Client: The target is an ACB domain-containing protein.

Target sequence: MPSAEFEEKAKAVSNLKTRPDDDALLKLYGLYKQATVGDNNTDKPGMFDLKGKYKWQAWKDLEGTSQEDAEQQYIAFATELIEKDN

Starting nanobody, numbered sequentially along the chain: QLQLVESGGGLVQAGGSLRLSCTASGRIDDVGWFRQGPGKEREFVASIDDIIGYTYYADSVKGRFTISRDNAKNTLYLQMNSLKSEDTAVYYCAKGRNTGLFGPKPSESDMSVWGKGTRVTVSS

Consultant: The structures and binding changes are all computed predictions, with nothing measured.

Client: What happens with the binder swap I52G?

Consultant: The modelled interaction gets weaker. Binder I52 rests against V13, L25, L28 and Y29, a hydrophobic patch on the target's helices. Glycine has no side chain to cover that patch, which probably explains the loss, although the design cannot be placed reliably on the target. The starting sequence remains the baseline.

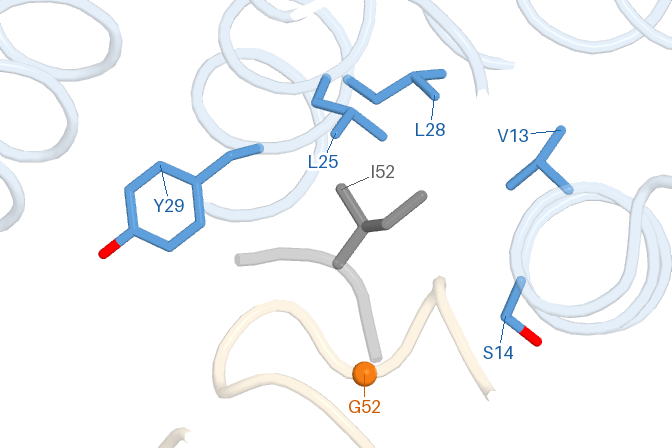
I52G overlaid on the baseline structure, with the old side chain in gray, the new residue in orange and target V13, L25, L28 and Y29 in blue. Only one of the repeated predictions is pictured each time, with dashes for its possible hydrogen bonds; the text follows the consensus of the predictions, so the two can differ.

Client: How about I51N+I52F?

Consultant: That design is predicted to bind worse, and its position is uncertain. In the baseline, binder I51 lies against target L25, beside I52. Asparagine puts a polar group at that greasy contact, while phenylalanine may be too bulky for the patch. Either swap could be responsible.

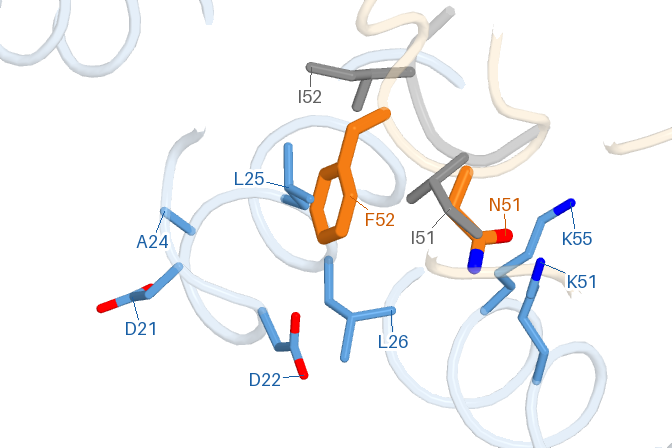
I51N+I52F superimposed on the baseline, near target D22, L25, L26, K51 and K55.

Client: And I51D alone?

Consultant: It underperforms in silico. No dependable arrangement emerges, but aspartate is a poor partner for target L25. Target K51 and K55 are nearby, yet their positive charge apparently does not make up for losing the hydrophobic side chain.

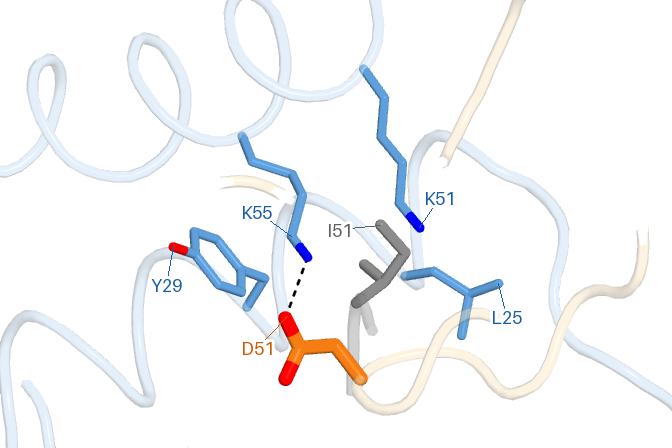
I51D with target L25, Y29, K51 and K55.

Client: What does Y54R+L101I do?

Consultant: Predicted binding is worse. Binder Y54 nestles among target S14, L16, R19 and P20, mostly loop residues, and hydrogen-bonds to the backbone of L16 and R19. Binder L101 leans on the target's own Y54. The new contacts are unclear. Flexible, charged arginine may be a poor substitute for the ring, but this design does not separate the swaps.

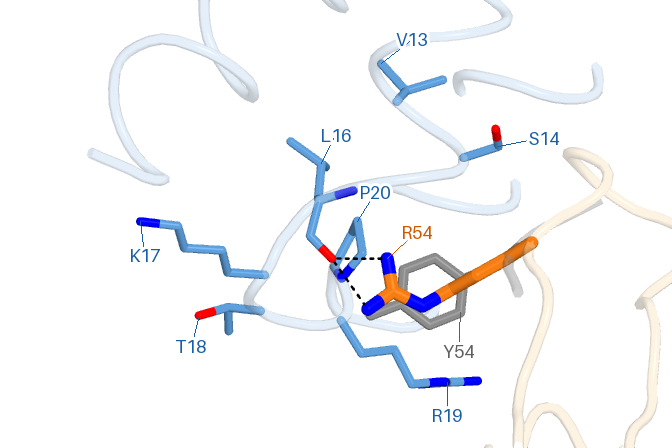
Y54R beside target S14, L16, R19 and P20.

Client: What about L101I by itself?

Consultant: The modelled interaction is essentially unchanged, so the baseline stays. The side chain trades its contact with target Y54 for one with target D22. Since that is tolerated, Y54R is the likelier cause of the previous loss.

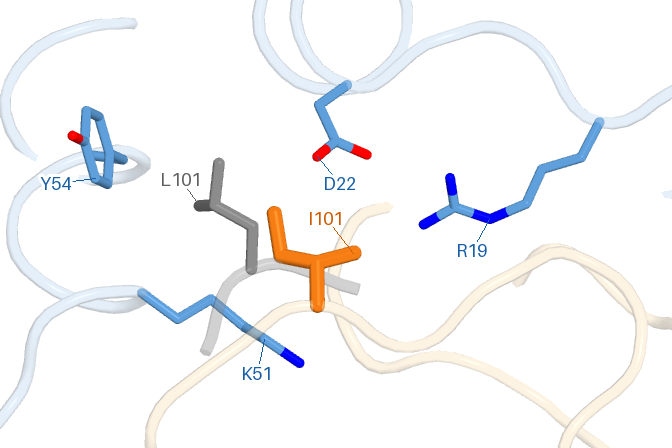
L101I among target R19, D22, K51 and Y54.

Client: How does T55K fare?

Consultant: It is predicted to bind far better and becomes the baseline. Binder T55 makes a backbone-to-backbone hydrogen bond with target S14, plus hydrogen bonds to that residue's backbone and to target N15. Lysine keeps the first and replaces the others with a hydrogen bond to S14. Its longer reach may suit this polar end of the helix, though so modest a rearrangement does not fully explain the gain.

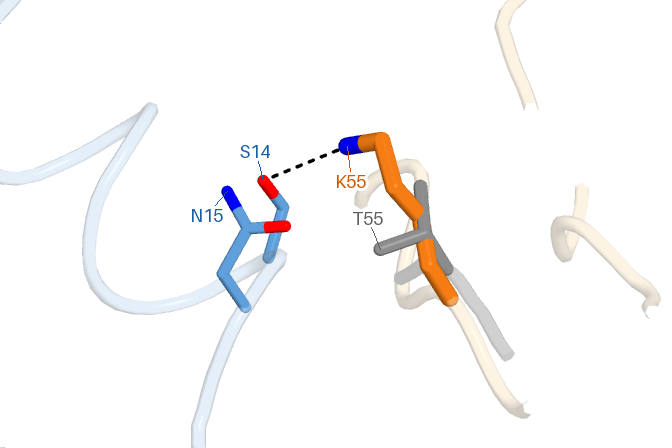
T55K next to target S14 and N15.

Client: What comes of G103S?

Consultant: It performs about the same in silico and is not carried forward. Both glycine and serine only graze target R19, so the added hydroxyl seems to have little to work with.

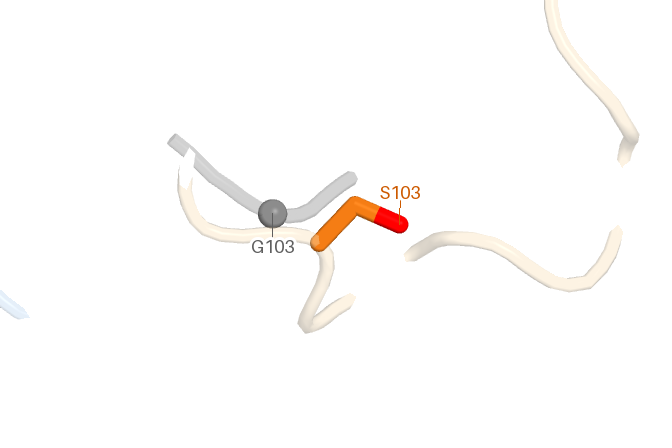
G103S, with no target residue near enough to show.

Client: And K55Y on the binder?

Consultant: The modelled interaction gets much weaker. The lysine that hydrogen-bonds to target S14 is gone, and the design has no reliable placement. A rigid ring may fit badly here and disturb the backbone pairing that both threonine and lysine allow.

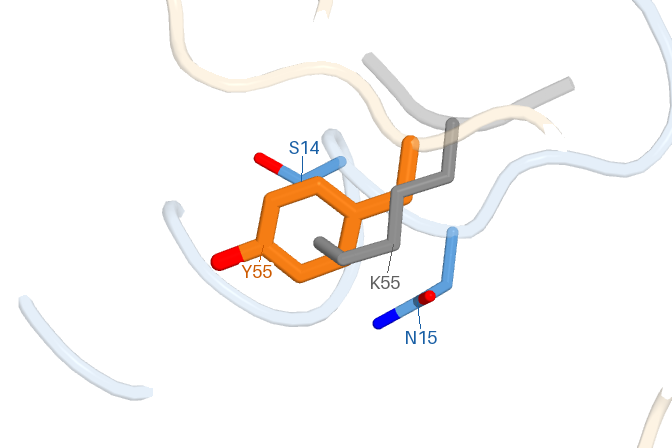
Binder K55Y beside target S14 and N15.

Client: What is the effect of L101Q?

Consultant: This design is predicted to bind worse. In the current baseline, binder L101 only brushes target K51. Glutamine skims target D22 and K51 without gaining a hydrogen bond, so it may give up hydrophobic surface for nothing in return.

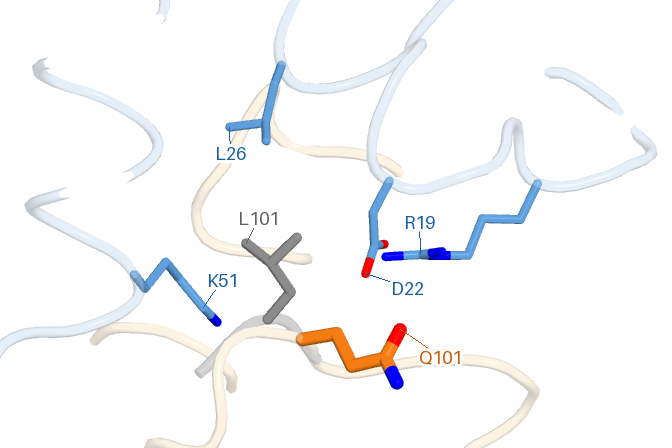
L101Q with target R19, D22, L26 and K51.

Client: How about its neighbor, with G100W?

Consultant: Predicted binding holds level, and the baseline stays. Glycine sits at the fringe of target K51, and tryptophan makes only glancing contact with target L50 and K51. A large ring probably adds little unless it settles against something.

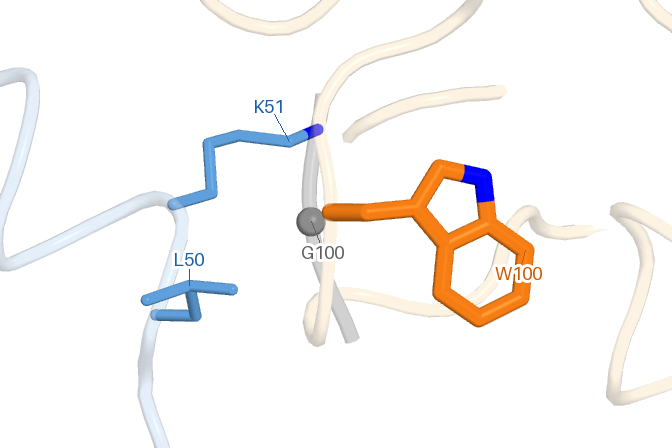
G100W near target L50 and K51.

Client: What happens with D49N on the binder?

Consultant: It underperforms by a wide margin in silico. Either residue makes only marginal contact with target L25, but interactions disappear elsewhere. Binder D50 loses its backbone hydrogen bond to target K55, binder I52 leaves target Y29, and binder K55 loses a hydrogen bond to target S14. The aspartate may therefore hold this binder loop in shape.

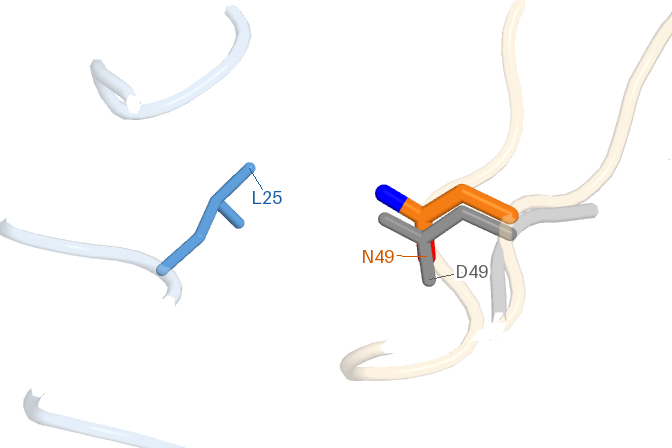
Binder D49N with target L25.

Client: And Y54R+L101V?

Consultant: Binding is predicted to be far worse, with no trustworthy geometry. The design removes the tyrosine that grips the target loop around L16 and R19, and shortens a leucine that hardly reaches target K51. The tyrosine looks like the larger sacrifice, but valine's share is unknown.

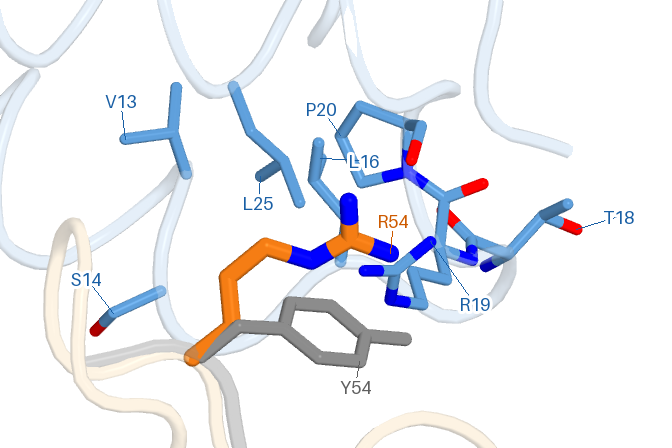
Y54R overlaid on the baseline, with target S14, L16, R19 and P20.

Client: What does I52L do?

Consultant: It makes the modelled interaction much weaker, and where the binder sits becomes unclear. Leucine matches isoleucine in size and is similarly greasy, but branches one carbon farther from the backbone. This suggests that fitting target V13, L25, L28 and Y29 depends on shape as well as hydrophobicity.

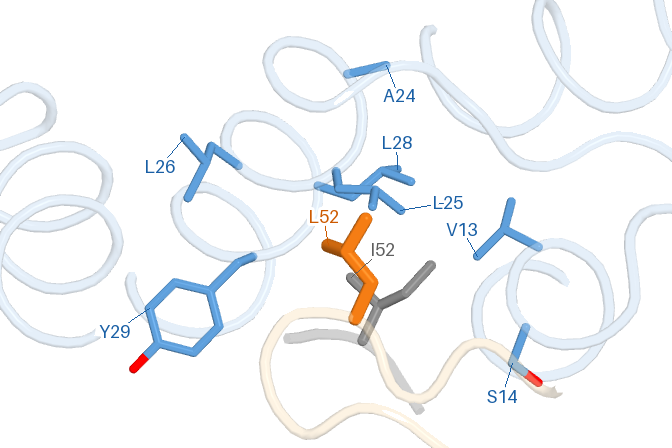
I52L superimposed on the baseline, among target V13, L25, L28 and Y29.

Client: How does L101F+G103S compare?

Consultant: It outperforms the baseline in silico, and both swaps are carried forward. Where leucine only brushes target K51, binder F101 lies against target D22, L26, K51 and Y54. Binder S103 still just grazes target R19, and binder R27 no longer sits near the like-charged target K55. Since G103S alone is neutral, the broad ring is the probable source of the gain.

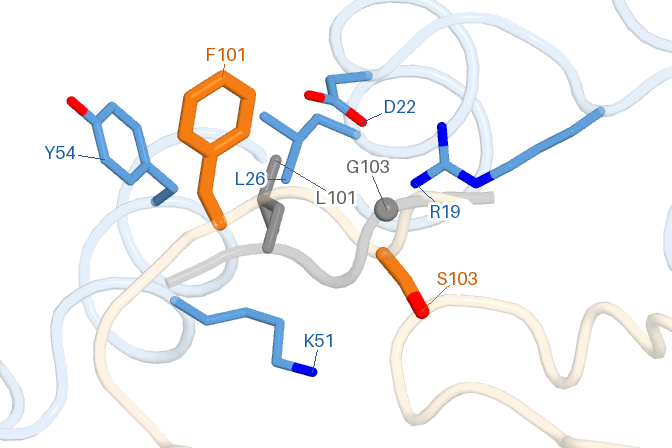
L101F+G103S with target R19, D22, L26, K51 and Y54.

Client: What about I52V+N98K?

Consultant: That pair is predicted to bind worse. The shorter valine keeps target L25 and L28 but loses V13 and Y29. Binder N98 hydrogen-bonds to target D49, whereas lysine only skirts target F48 through K51 and forms no salt bridge. Both swaps shed contacts, so both may contribute.

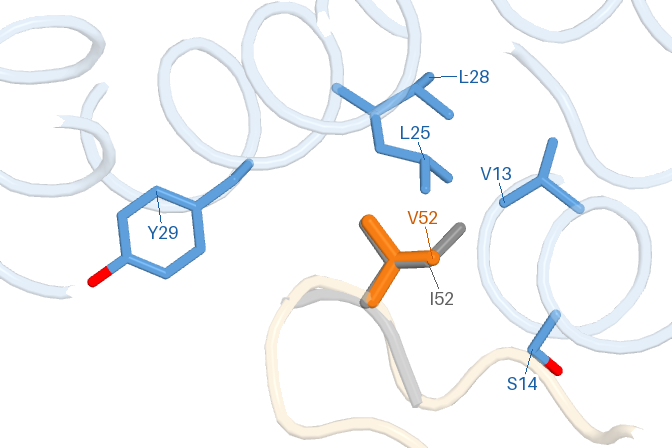
I52V facing target V13, L25, L28 and Y29.

Client: And G53D+Y54R?

Consultant: The modelled interaction weakens sharply, leaving no clear placement. Binder G53 lightly touches target S14, and aspartate there could crowd the site or restrict the backbone. Its effect cannot be separated from losing the neighboring tyrosine's packing and hydrogen bonds.

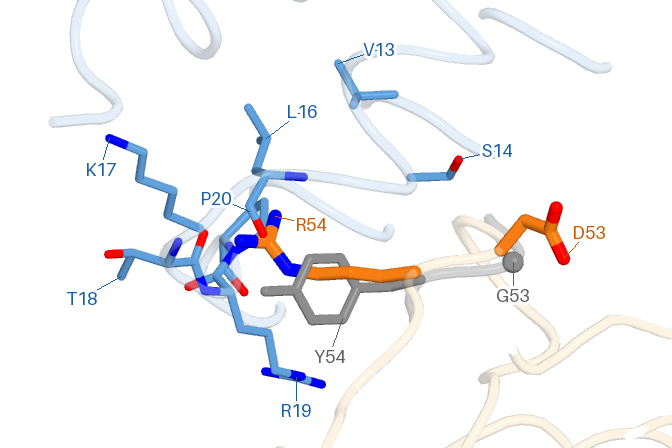
G53D+Y54R overlaid on the baseline, near target S14, L16, R19 and P20.

Client: What comes of V31G?

Consultant: The design is predicted to bind better and becomes the baseline. Neither residue makes a consistent contact with the target, so contacts do not explain this. Glycine might let the nearby binder loops settle differently, but that is conjecture.

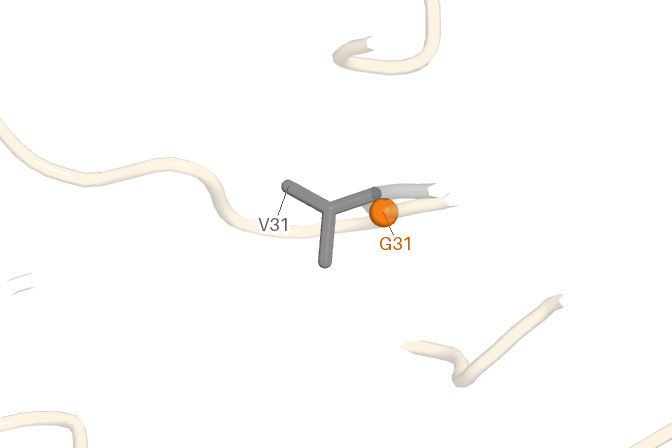
V31G, with no target residue within drawing distance.

Client: How about D49N+I52S on the binder?

Consultant: It underperforms heavily in silico and cannot be positioned with confidence. D49N is already costly alone on an earlier baseline, and small, polar serine is unlikely to cover the target's hydrophobic patch as I52 does. How much each adds is unresolved.

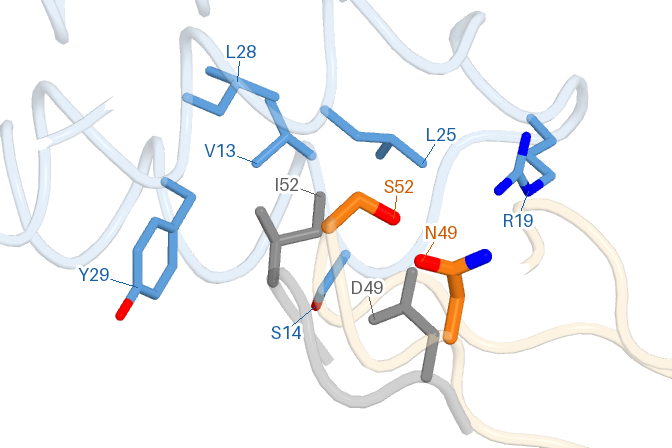
D49N+I52S superimposed on the baseline, with target V13, L25, L28 and Y29.

Client: What happens with Y54K on the binder?

Consultant: Predicted binding is much worse, and the new contacts are uncertain. Lysine lacks the flat ring that lies among target S14, L16, R19 and P20, and probably cannot reproduce tyrosine's hydrogen bonds to the loop backbone. That reading also fits every design with arginine here.

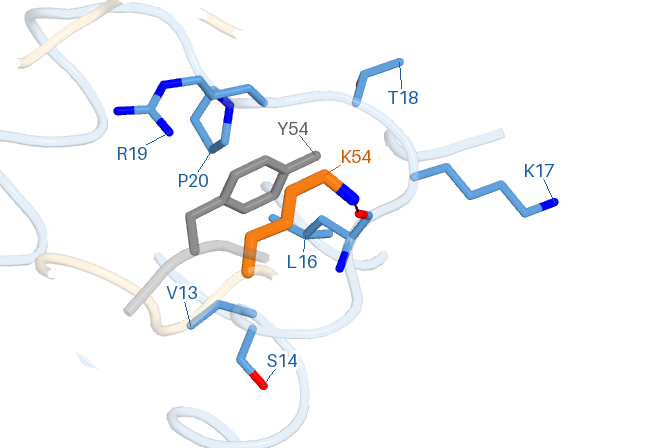
Binder Y54K beside target S14, L16, R19 and P20.

Client: Which design comes out best overall?

Consultant: The one carrying V31G+T55K+L101F+G103S. It is predicted to bind far better than the start, and its interface is modelled with confidence.

Its sequence is: QLQLVESGGGLVQAGGSLRLSCTASGRIDDGGWFRQGPGKEREFVASIDDIIGYKYYADSVKGRFTISRDNAKNTLYLQMNSLKSEDTAVYYCAKGRNTGFFSPKPSESDMSVWGKGTRVTVSS

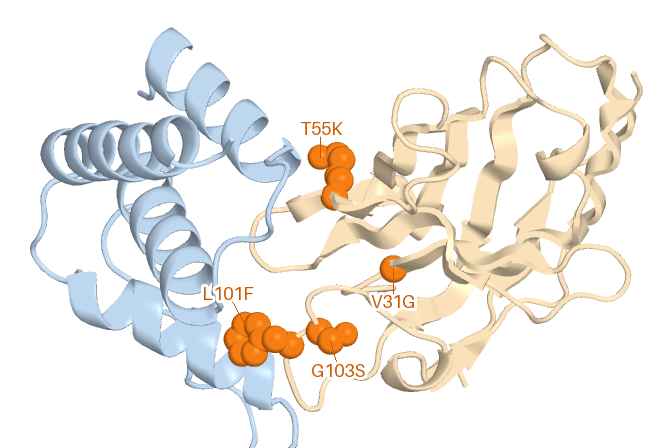
The whole final complex, with the target in pale blue, the binder in pale orange and side chains that differ from the start as orange spheres.

Client: So what does this target want from a binder?

Consultant: The predictions favor a closely fitted hydrophobic center. Binder I52 covers target V13, L25, L28 and Y29, while binder I51 meets target L25, Y29 and K51 in the final design. Aromatic residues extend that center: binder Y54 packs and hydrogen-bonds along the target loop, and binder F101 spans target D22, L26, K51 and Y54.

Polar contacts surround them. Binder K55 hydrogen-bonds to target S14, binder F102 makes a backbone hydrogen bond to target R19, and binder D30 and D50 form salt bridges with target K51 and K55, respectively. Of those binder positions, only 55 is probed by swaps. The predictions also favor aspartate at binder position 49 and glycine at 31, despite little or no direct contact.

On the binder, they argue against reshaping I52, even to leucine, and against aspartate at 51, a long basic side chain at 54, tyrosine at 55, asparagine at 49 or glutamine at 101. Tryptophan at 100 and serine at 103 are tolerated, but neither improves predicted binding on its own.